Nanobody recognition of a bacterial metal-binding protein

The target is a bacterial metal-binding protein, with the sequence: MTQPAKIYHHAYFTNQQIADLIQSQAITIGGNKNLKIYGTLKCKSGKRMKRKNRVFFKSEQDAIACGYRPCGNCMRQAYLNNNSAKTD

The starting nanobody, numbered sequentially along its chain, is: QVQLQESGGGLEQPGGSLRLSCATSGVTFDADILGWYRQAPGKQRELVATFVGGSSIRYADFVEGRFTISRDNAKNTVYLQMNGLRPEDTAVYYCHALLIEPNRPPPYNYWGQGTQVTVSS

Modelled complex:
């Protein structure tokens, strides 16, 4: 039985707590909860995103399990693979 | 449900030592943040020491190597060993957990009742 993955909503953490979680590699993926897209932590779009929309995940697999799709800008190969699978 | 209960506070002399314990119940050992804060009279609550993301540790600068955070997962307990105590360490010390679970609604921050540490001047 699969367990649902954690979604780390930035709104529930201080900026220092998020920085510490990133440094410990407890979170490695960022996302936008409104757009349901995920990307790397170094993605420029994620860094400009408002805190209320920002989420984090431990892994890409966790983001996918929560229904998030790769960002076309900073996850280009994953984005293209995802769109190719859907059209076929 | 998550419950946190501190013990081990008391009165000490400058330079003395105390060991604080926090008994945890629920799913606290999966906590994303688990550790200790303190609050002196008239001051804001401040971080002392905490586990982050499992095994990583953050200490406040004022700790200066005098305190050590540890945990015993078999006993569901987190500890704060306090050495080299100073009068300015006088405060209520709180156990704190931040736990994100997929099916748990907010709030995700949990606090114990606090234990008083007093270091004579």
């Amino acid at each position: 039985m699969t367990q649902p993955a954690k979604i780390y909503h930035h709104a529930y953490f201080t900026n220092q707590q998020i920085a510490d979680l990133i440094q410990s590699q407890a979170i490695t993926i960022g996302g936008n909860k409104n757009l349901k897209i995920y990307g790397t932590l170094k993605c420029k779009s994620g860094k400009r995103m408002k805190r209320k929309n920002r989420v984090f995940f431990k892994s890409e697999q966790d983001a996918i399990a929560c229904g998030y799709r790769p960002c076309g800008n900073c996850m280009r190969q994953a984005y293209l693979n995802n769109n190719s699978a859907k059209t076929d | 449900q998550v419950q946190l209960q501190e013990s081990g506070g008391g009165l000490e002399q400058p330079g003395g030592s105390l060991r604080l314990s926090c008994a945890t119940s629920g799913v606290t050992f999966d906590a994303d943040i688990l550790g200790w804060y303190r609050q002196a009279p008239g001051k804001q609550r401040e971080l002392v020491a905490t586990f982050v993301g499992g095994s990583s540790i953050r200490y406040a600068d004022f700790v200066e190597g005098r305190f050590t955070i540890s945990r015993d997962n078999a006993k569901n307990t987190v500890y704060l060993q306090m050495n080299g105590l100073r009068p300015e360490d006088t405060a209520v010390y709180y156990c704190h957990a931040l736990l994100i679970e997929p099916n748990r609604p907010p709030p995700y921050n949990y606090w114990g009742q606090g234990t008083q540490v007093t270091v004579s001047s």

All structures and binding effects described here are computed, and none is measured.

The first mutant replaces I with G at position 33 and N with D at position 103, and predicted affinity is essentially unchanged. In CDR1, I33 rests against target Q17, a contact that glycine cannot keep. CDR3 residue 103 only grazes target P4 in either form. New contacts elsewhere, including a hydrogen bond from binder N109 to target Q17, may offset the loss. The starting design is retained.

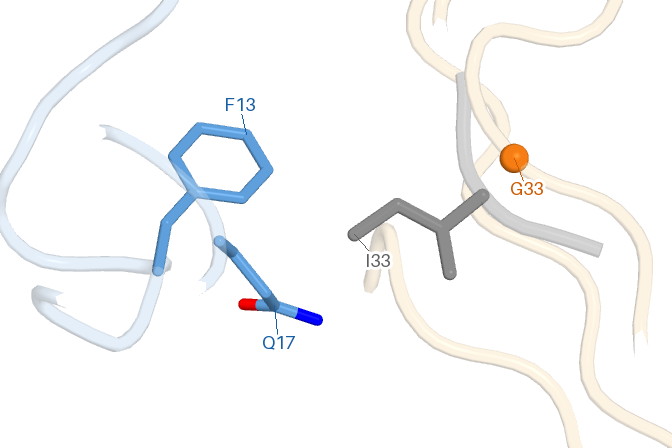
I to G at position 33 beside target F13 and Q17, with the old side chain gray, the new one orange and target residues blue. These views use one predicted model apiece and draw its polar contacts as dashes; a bond that most other predictions lack is treated as absent in the text.

With N to T at position 103 and P to E at position 105, predicted affinity increases. Residue 103 stays at the fringe, near target P4. P105 has no steady partner, whereas E105 lies against target H9 and Y12, hydrogen bonds to Y12 and forms a salt bridge with K33. Its long, acidic side chain is the likelier source of the gain, though it is not tested alone. This mutant becomes the best design so far.

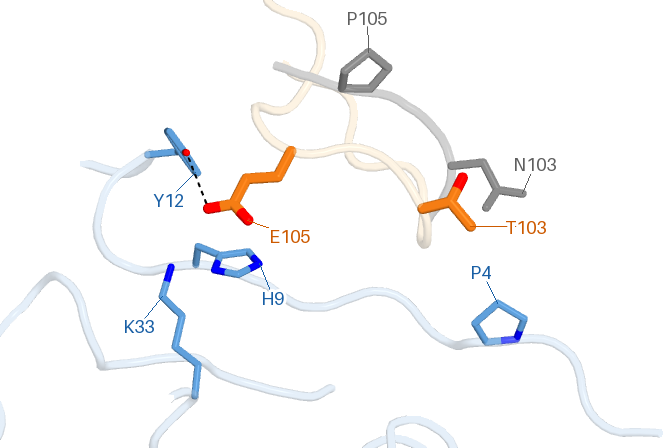
P to E at position 105 and N to T at position 103, with target P4, H9, Y12 and K33.

Predicted affinity increases again on changing S to Y at position 56 and I to T at position 100. In CDR2, S56 reaches only target S24, while the broad tyrosine ring covers D20, Q23 and S24 on a helix. T100 gives up isoleucine's contact with target F13 but stays against K6 and Y8, with a backbone hydrogen bond to K6. Either change could contribute, and both are carried forward.

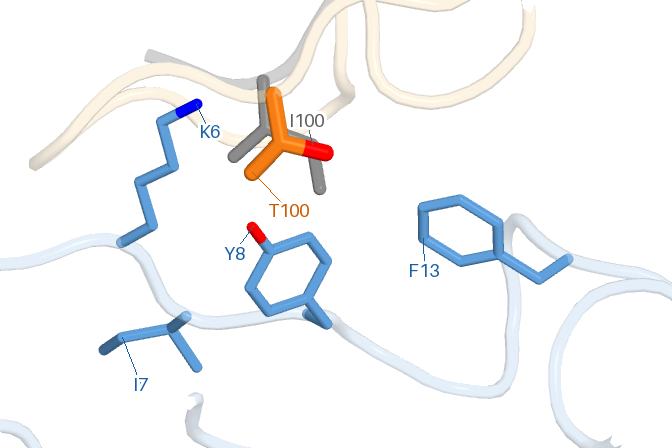
I to T at position 100, with target K6, I7, Y8 and F13.

Changing T to V at position 100 and E to P at position 105 leaves predicted affinity about level. V100 loses the hydrogen bond to target K6 but reaches F13. P105 touches target H9 and gives up Y12 and K33. Added nonpolar contact may balance the lost polar bonds, so the salt bridge appears dispensable here. Neither replacement is kept.

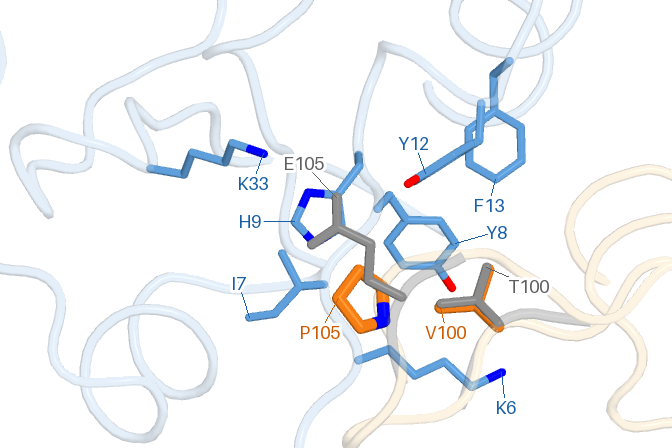
T to V at position 100 and E to P at position 105, with target K6, Y8, H9, Y12, F13 and K33.

The next mutant combines D to L at position 32, G to Y at position 53 and P to G at position 102. Predicted affinity decreases sharply, and the complex cannot be modelled reliably. In the best design so far, D32 hydrogen bonds to target Y8, G53 skims L21, S24 and A26, and P102 lies along P4, A5 and K6. A missing hydrogen bond, added bulk or a looser CDR3 could each be responsible. The mutant is discarded.

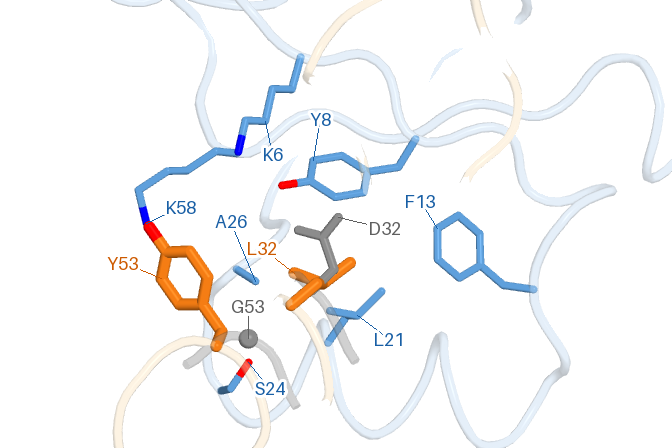
D to L at position 32 and G to Y at position 53, with target K6, Y8, F13, L21, S24 and A26.

G to H at position 53, together with Y to T at position 56, decreases predicted affinity. H53 settles against target A26, but T56 retains only S24 from tyrosine's footprint. The hydrogen bonds from binder D32 to target Y8 and from binder T100 to target K6 also vanish, suggesting a shift beyond CDR2. Both replacements are dropped.

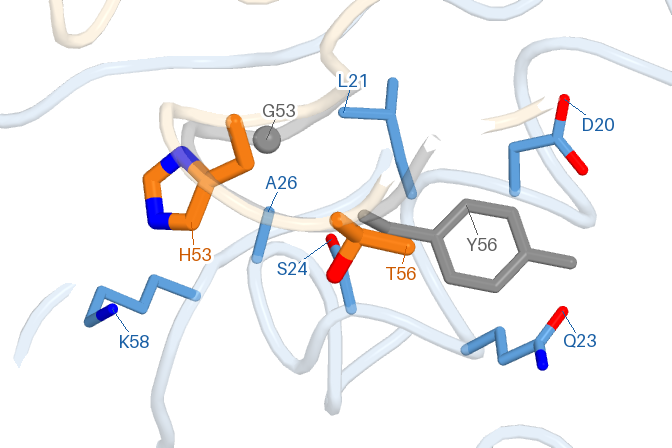
G to H at position 53 and Y to T at position 56, with target D20, L21, Q23, S24 and A26.

Predicted affinity also decreases with G to D at position 53 and P to S at position 102. D53 meets target A26. S102 exchanges proline's contacts with target P4, A5 and K6 for a hydrogen bond between its backbone and that of I7, and binder D32 again loses its bond to Y8. The new bond apparently does not repay these losses, and the mutant is set aside.

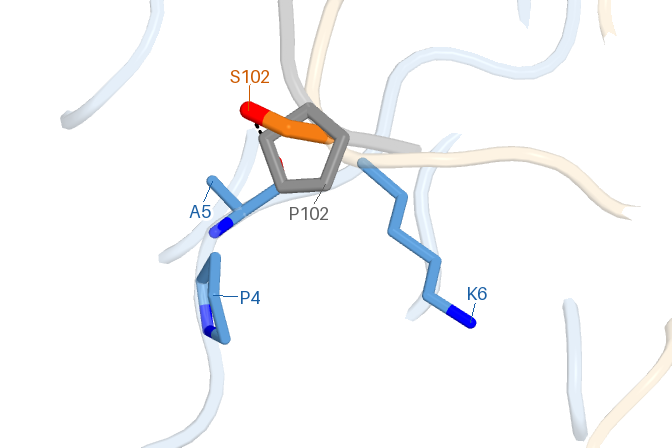
P to S at position 102, with target P4, A5 and K6.

A mutant with T to S at position 28, L to R at position 99 and T to V at position 100 shows no clear change in predicted affinity. Residues 28 and 99 make no lasting target contact before or after. V100 again trades the hydrogen bond to target K6 for contact with F13, seemingly an even exchange. The best design so far stands.

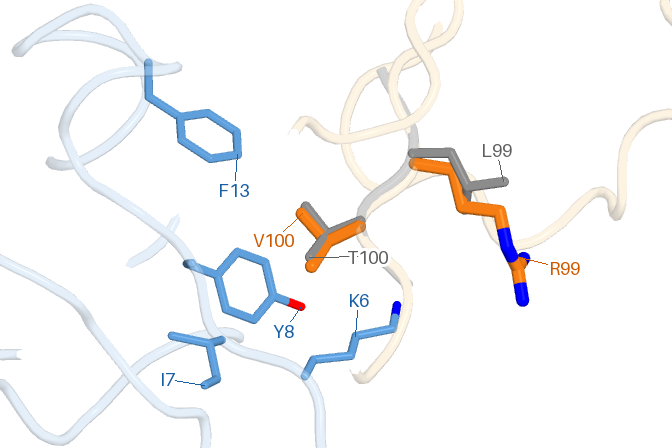
T to V at position 100 and L to R at position 99, with target K6, I7, Y8 and F13.

When Y becomes G at position 56 and T becomes I at position 100, predicted affinity holds roughly steady. G56 merely brushes target S24, while I100 reaches F13 and loses the hydrogen bond to K6. Either isoleucine compensates, or the tyrosine matters less than its footprint suggests. The mutant is not adopted.

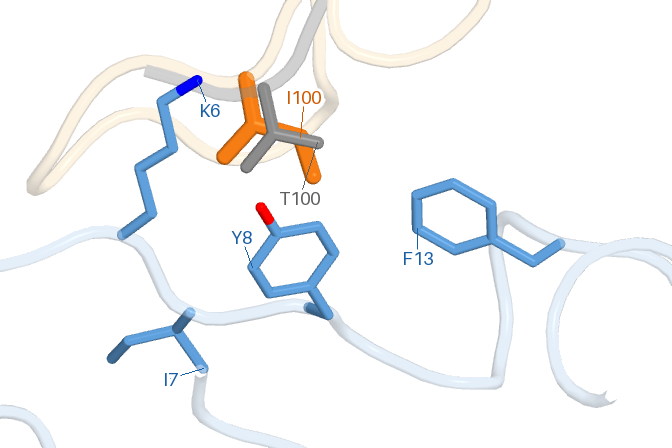
T to I at position 100, with target K6, I7, Y8 and F13.

Combining T to V at position 100, T to G at position 103 and N to H at position 109 increases predicted affinity. V100 stays against target K6 and Y8 without threonine's backbone hydrogen bond. G103 leaves target P4 and just reaches A5, and residue 109 has no steady partner in either form. These contacts do not explain the gain. All three replacements pass into the new best design so far.

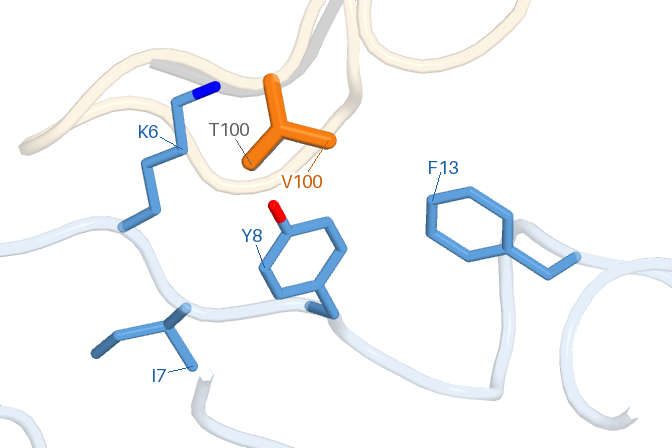
T to V at position 100, with target K6, I7, Y8 and F13.

D to E at position 32 with V to S at position 100 brings a large decrease in predicted affinity. E32 preserves aspartate's salt bridge to target K6 and hydrogen bond to Y8, and also touches L21. S100 makes a backbone hydrogen bond to K6 but loses valine's snug fit against K6 and Y8. Serine may be too small, or glutamate too long, for this shared site. Neither is retained.

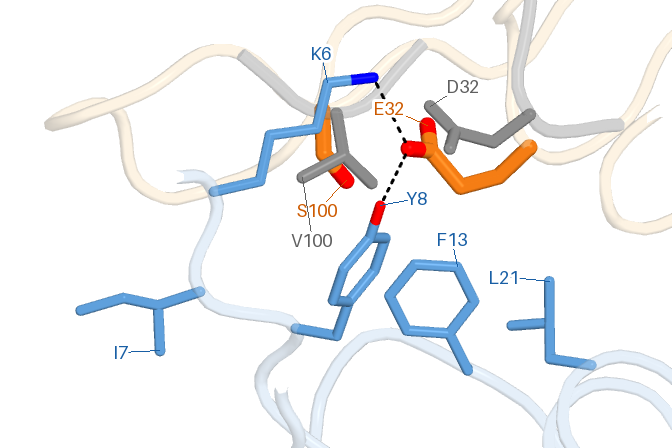
D to E at position 32 and V to S at position 100, with target K6, I7, Y8, F13 and L21.

Predicted affinity hardly moves with G to N at position 53 and E to L at position 105. N53 lies against target S24 and A26 and hydrogen bonds to the S24 backbone. L105 replaces glutamate's polar bonds with nonpolar contact to target I7 and K33. Gains and losses may cancel, and the best design so far is unchanged.

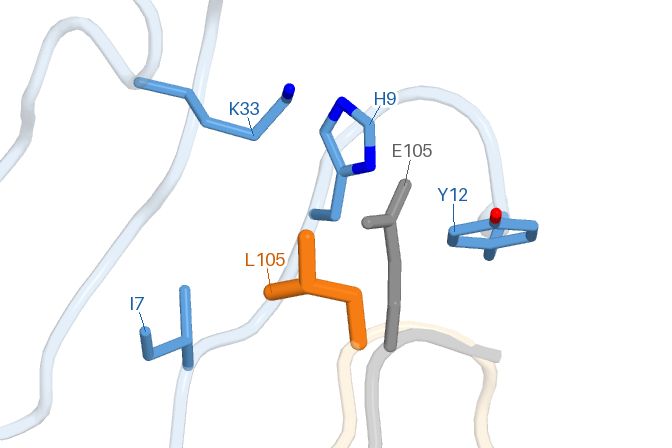
E to L at position 105, with target I7, H9, Y12 and K33.

For R to F at position 58, L to V at position 98 and P to W at position 102, predicted affinity decreases steeply. F58 still touches target D20 but loses arginine's salt bridge to it and the contact with Q16. V98 keeps leucine's contact with target F13, while W102 leaves A5 and K6 for P4. The lost charge pair and the lost proline are both plausible causes. The mutant is rejected.

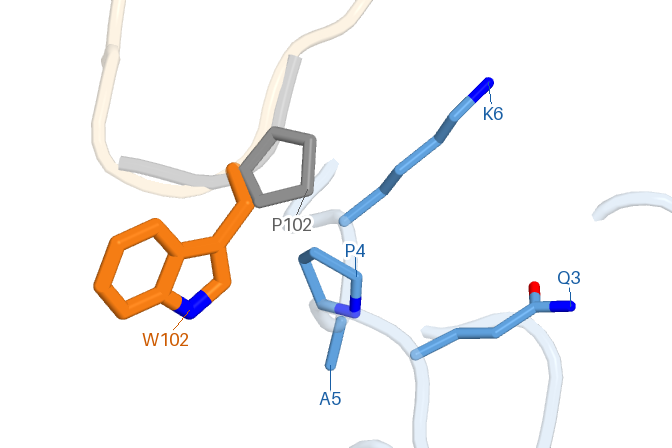
P to W at position 102, with target Q3, P4, A5 and K6.

Replacing D with F at position 32 and P with E at position 102 greatly decreases predicted affinity, and no dependable binding geometry emerges. Phenylalanine cannot reproduce aspartate's polar bonds to target K6 and Y8. Glutamate lacks the ring that holds P102 in shape against target A5 and K6. The two effects cannot be separated, and neither replacement is kept.

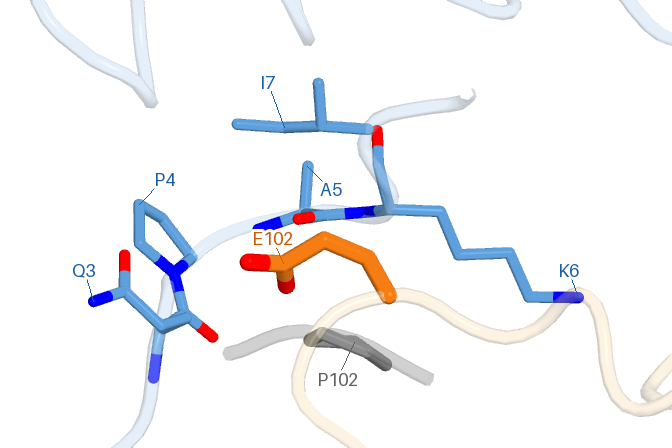
P to E at position 102, laid onto the earlier design's pose, with target Q3, P4, A5, K6 and I7.

V to S at position 52 and G to K at position 53 leave predicted affinity much as it is. S52 maintains valine's contacts with target D20 and L21. K53 touches target A26 and brings a like charge near K6, with no evident net cost. Position 53 can therefore accept a long side chain, although this mutant is not carried forward.

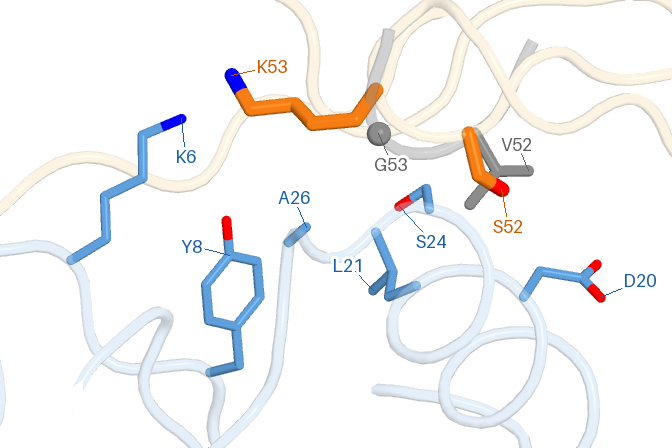
V to S at position 52 and G to K at position 53, with target K6, Y8, D20, L21, S24 and A26.

Predicted affinity decreases markedly with E to Y at position 105 and P to K at position 107. Y105 only grazes target Y12 and loses H9 and K33, while K107 gives up proline's contact with Y12. Since other mutants tolerate losing E105, the cause may be the loss of P107, tyrosine's bulk or both. The mutant is discarded.

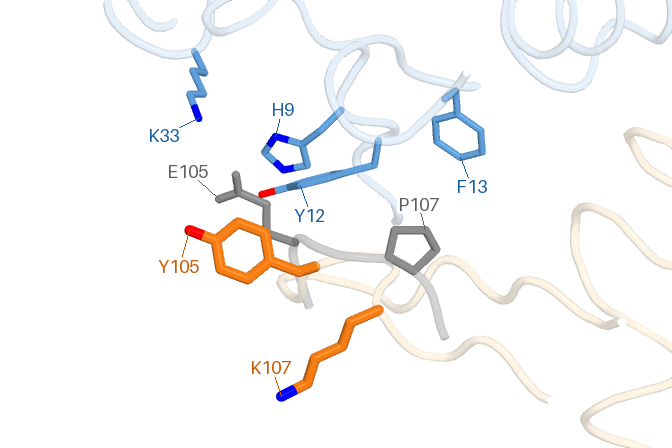
E to Y at position 105 and P to K at position 107, with target H9, Y12, F13 and K33.

With L to Y at position 98 and P to Y at position 102, predicted affinity decreases. Y98 keeps the contact with target F13 and adds a hydrogen bond to the Y12 backbone. Y102 touches target P4 and A5 but loses K6. Despite further new contacts elsewhere, the result matches that of other mutants lacking P102, whose rigidity may help shape CDR3. Both replacements are dropped.

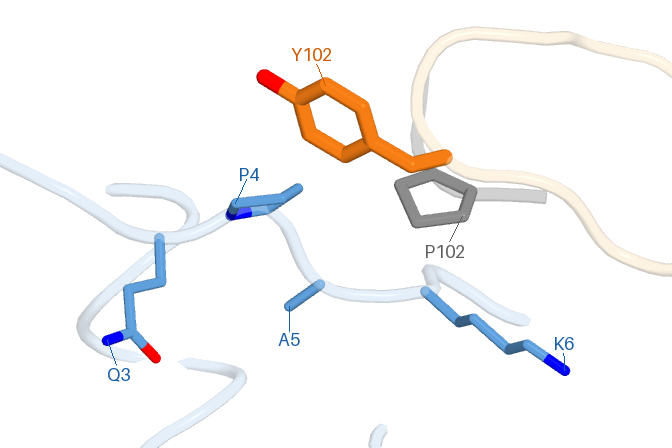
P to Y at position 102, with target Q3, P4, A5 and K6.

The best design overall carries Y56, V100, G103, E105 and H109. Its predicted affinity is far above that of the start, and its interface is modelled with confidence. Its sequence is: QVQLQESGGGLEQPGGSLRLSCATSGVTFDADILGWYRQAPGKQRELVATFVGGSYIRYADFVEGRFTISRDNAKNTVYLQMNGLRPEDTAVYYCHALLVEPGREPPYHYWGQGTQVTVSS

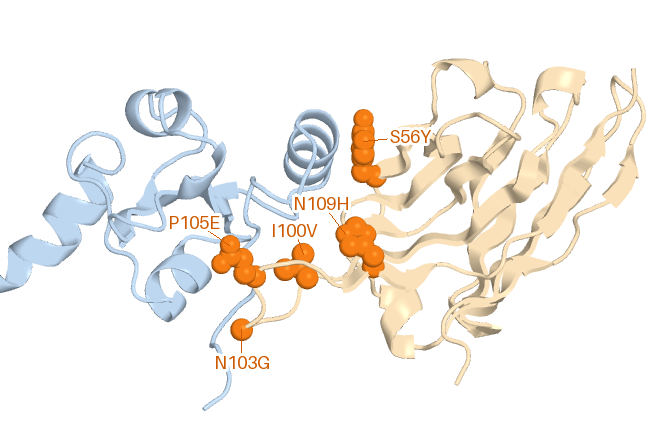
The final complex, with the target pale blue, the binder pale orange and side chains that differ from the start as orange spheres.

The predictions favor a binder that grips the target loop around K6 and Y8 with a short acidic residue, D32, a branched side chain at position 100 (V, I or T) and proline at position 102. Every mutant that replaces D32 or P102 has lower predicted affinity, though always with other replacements present. Target Y12 and F13 are best met by the nonpolar binder residues L98, P106 and P107. Beside them, E105 suits target Y12 and K33, although proline and leucine can be tolerated.

On the target helix, the predictions favor binder R58 paired with D20, supported by I33, V52 and Y56, which appear more forgiving. Position 53 accepts asparagine or lysine, but no replacement there comes with a gain. The changes to avoid, on this computed evidence, are removing the charges at positions 32 and 58, lengthening residue 32, shrinking residue 100 to serine, and giving up the prolines at positions 102 and 107.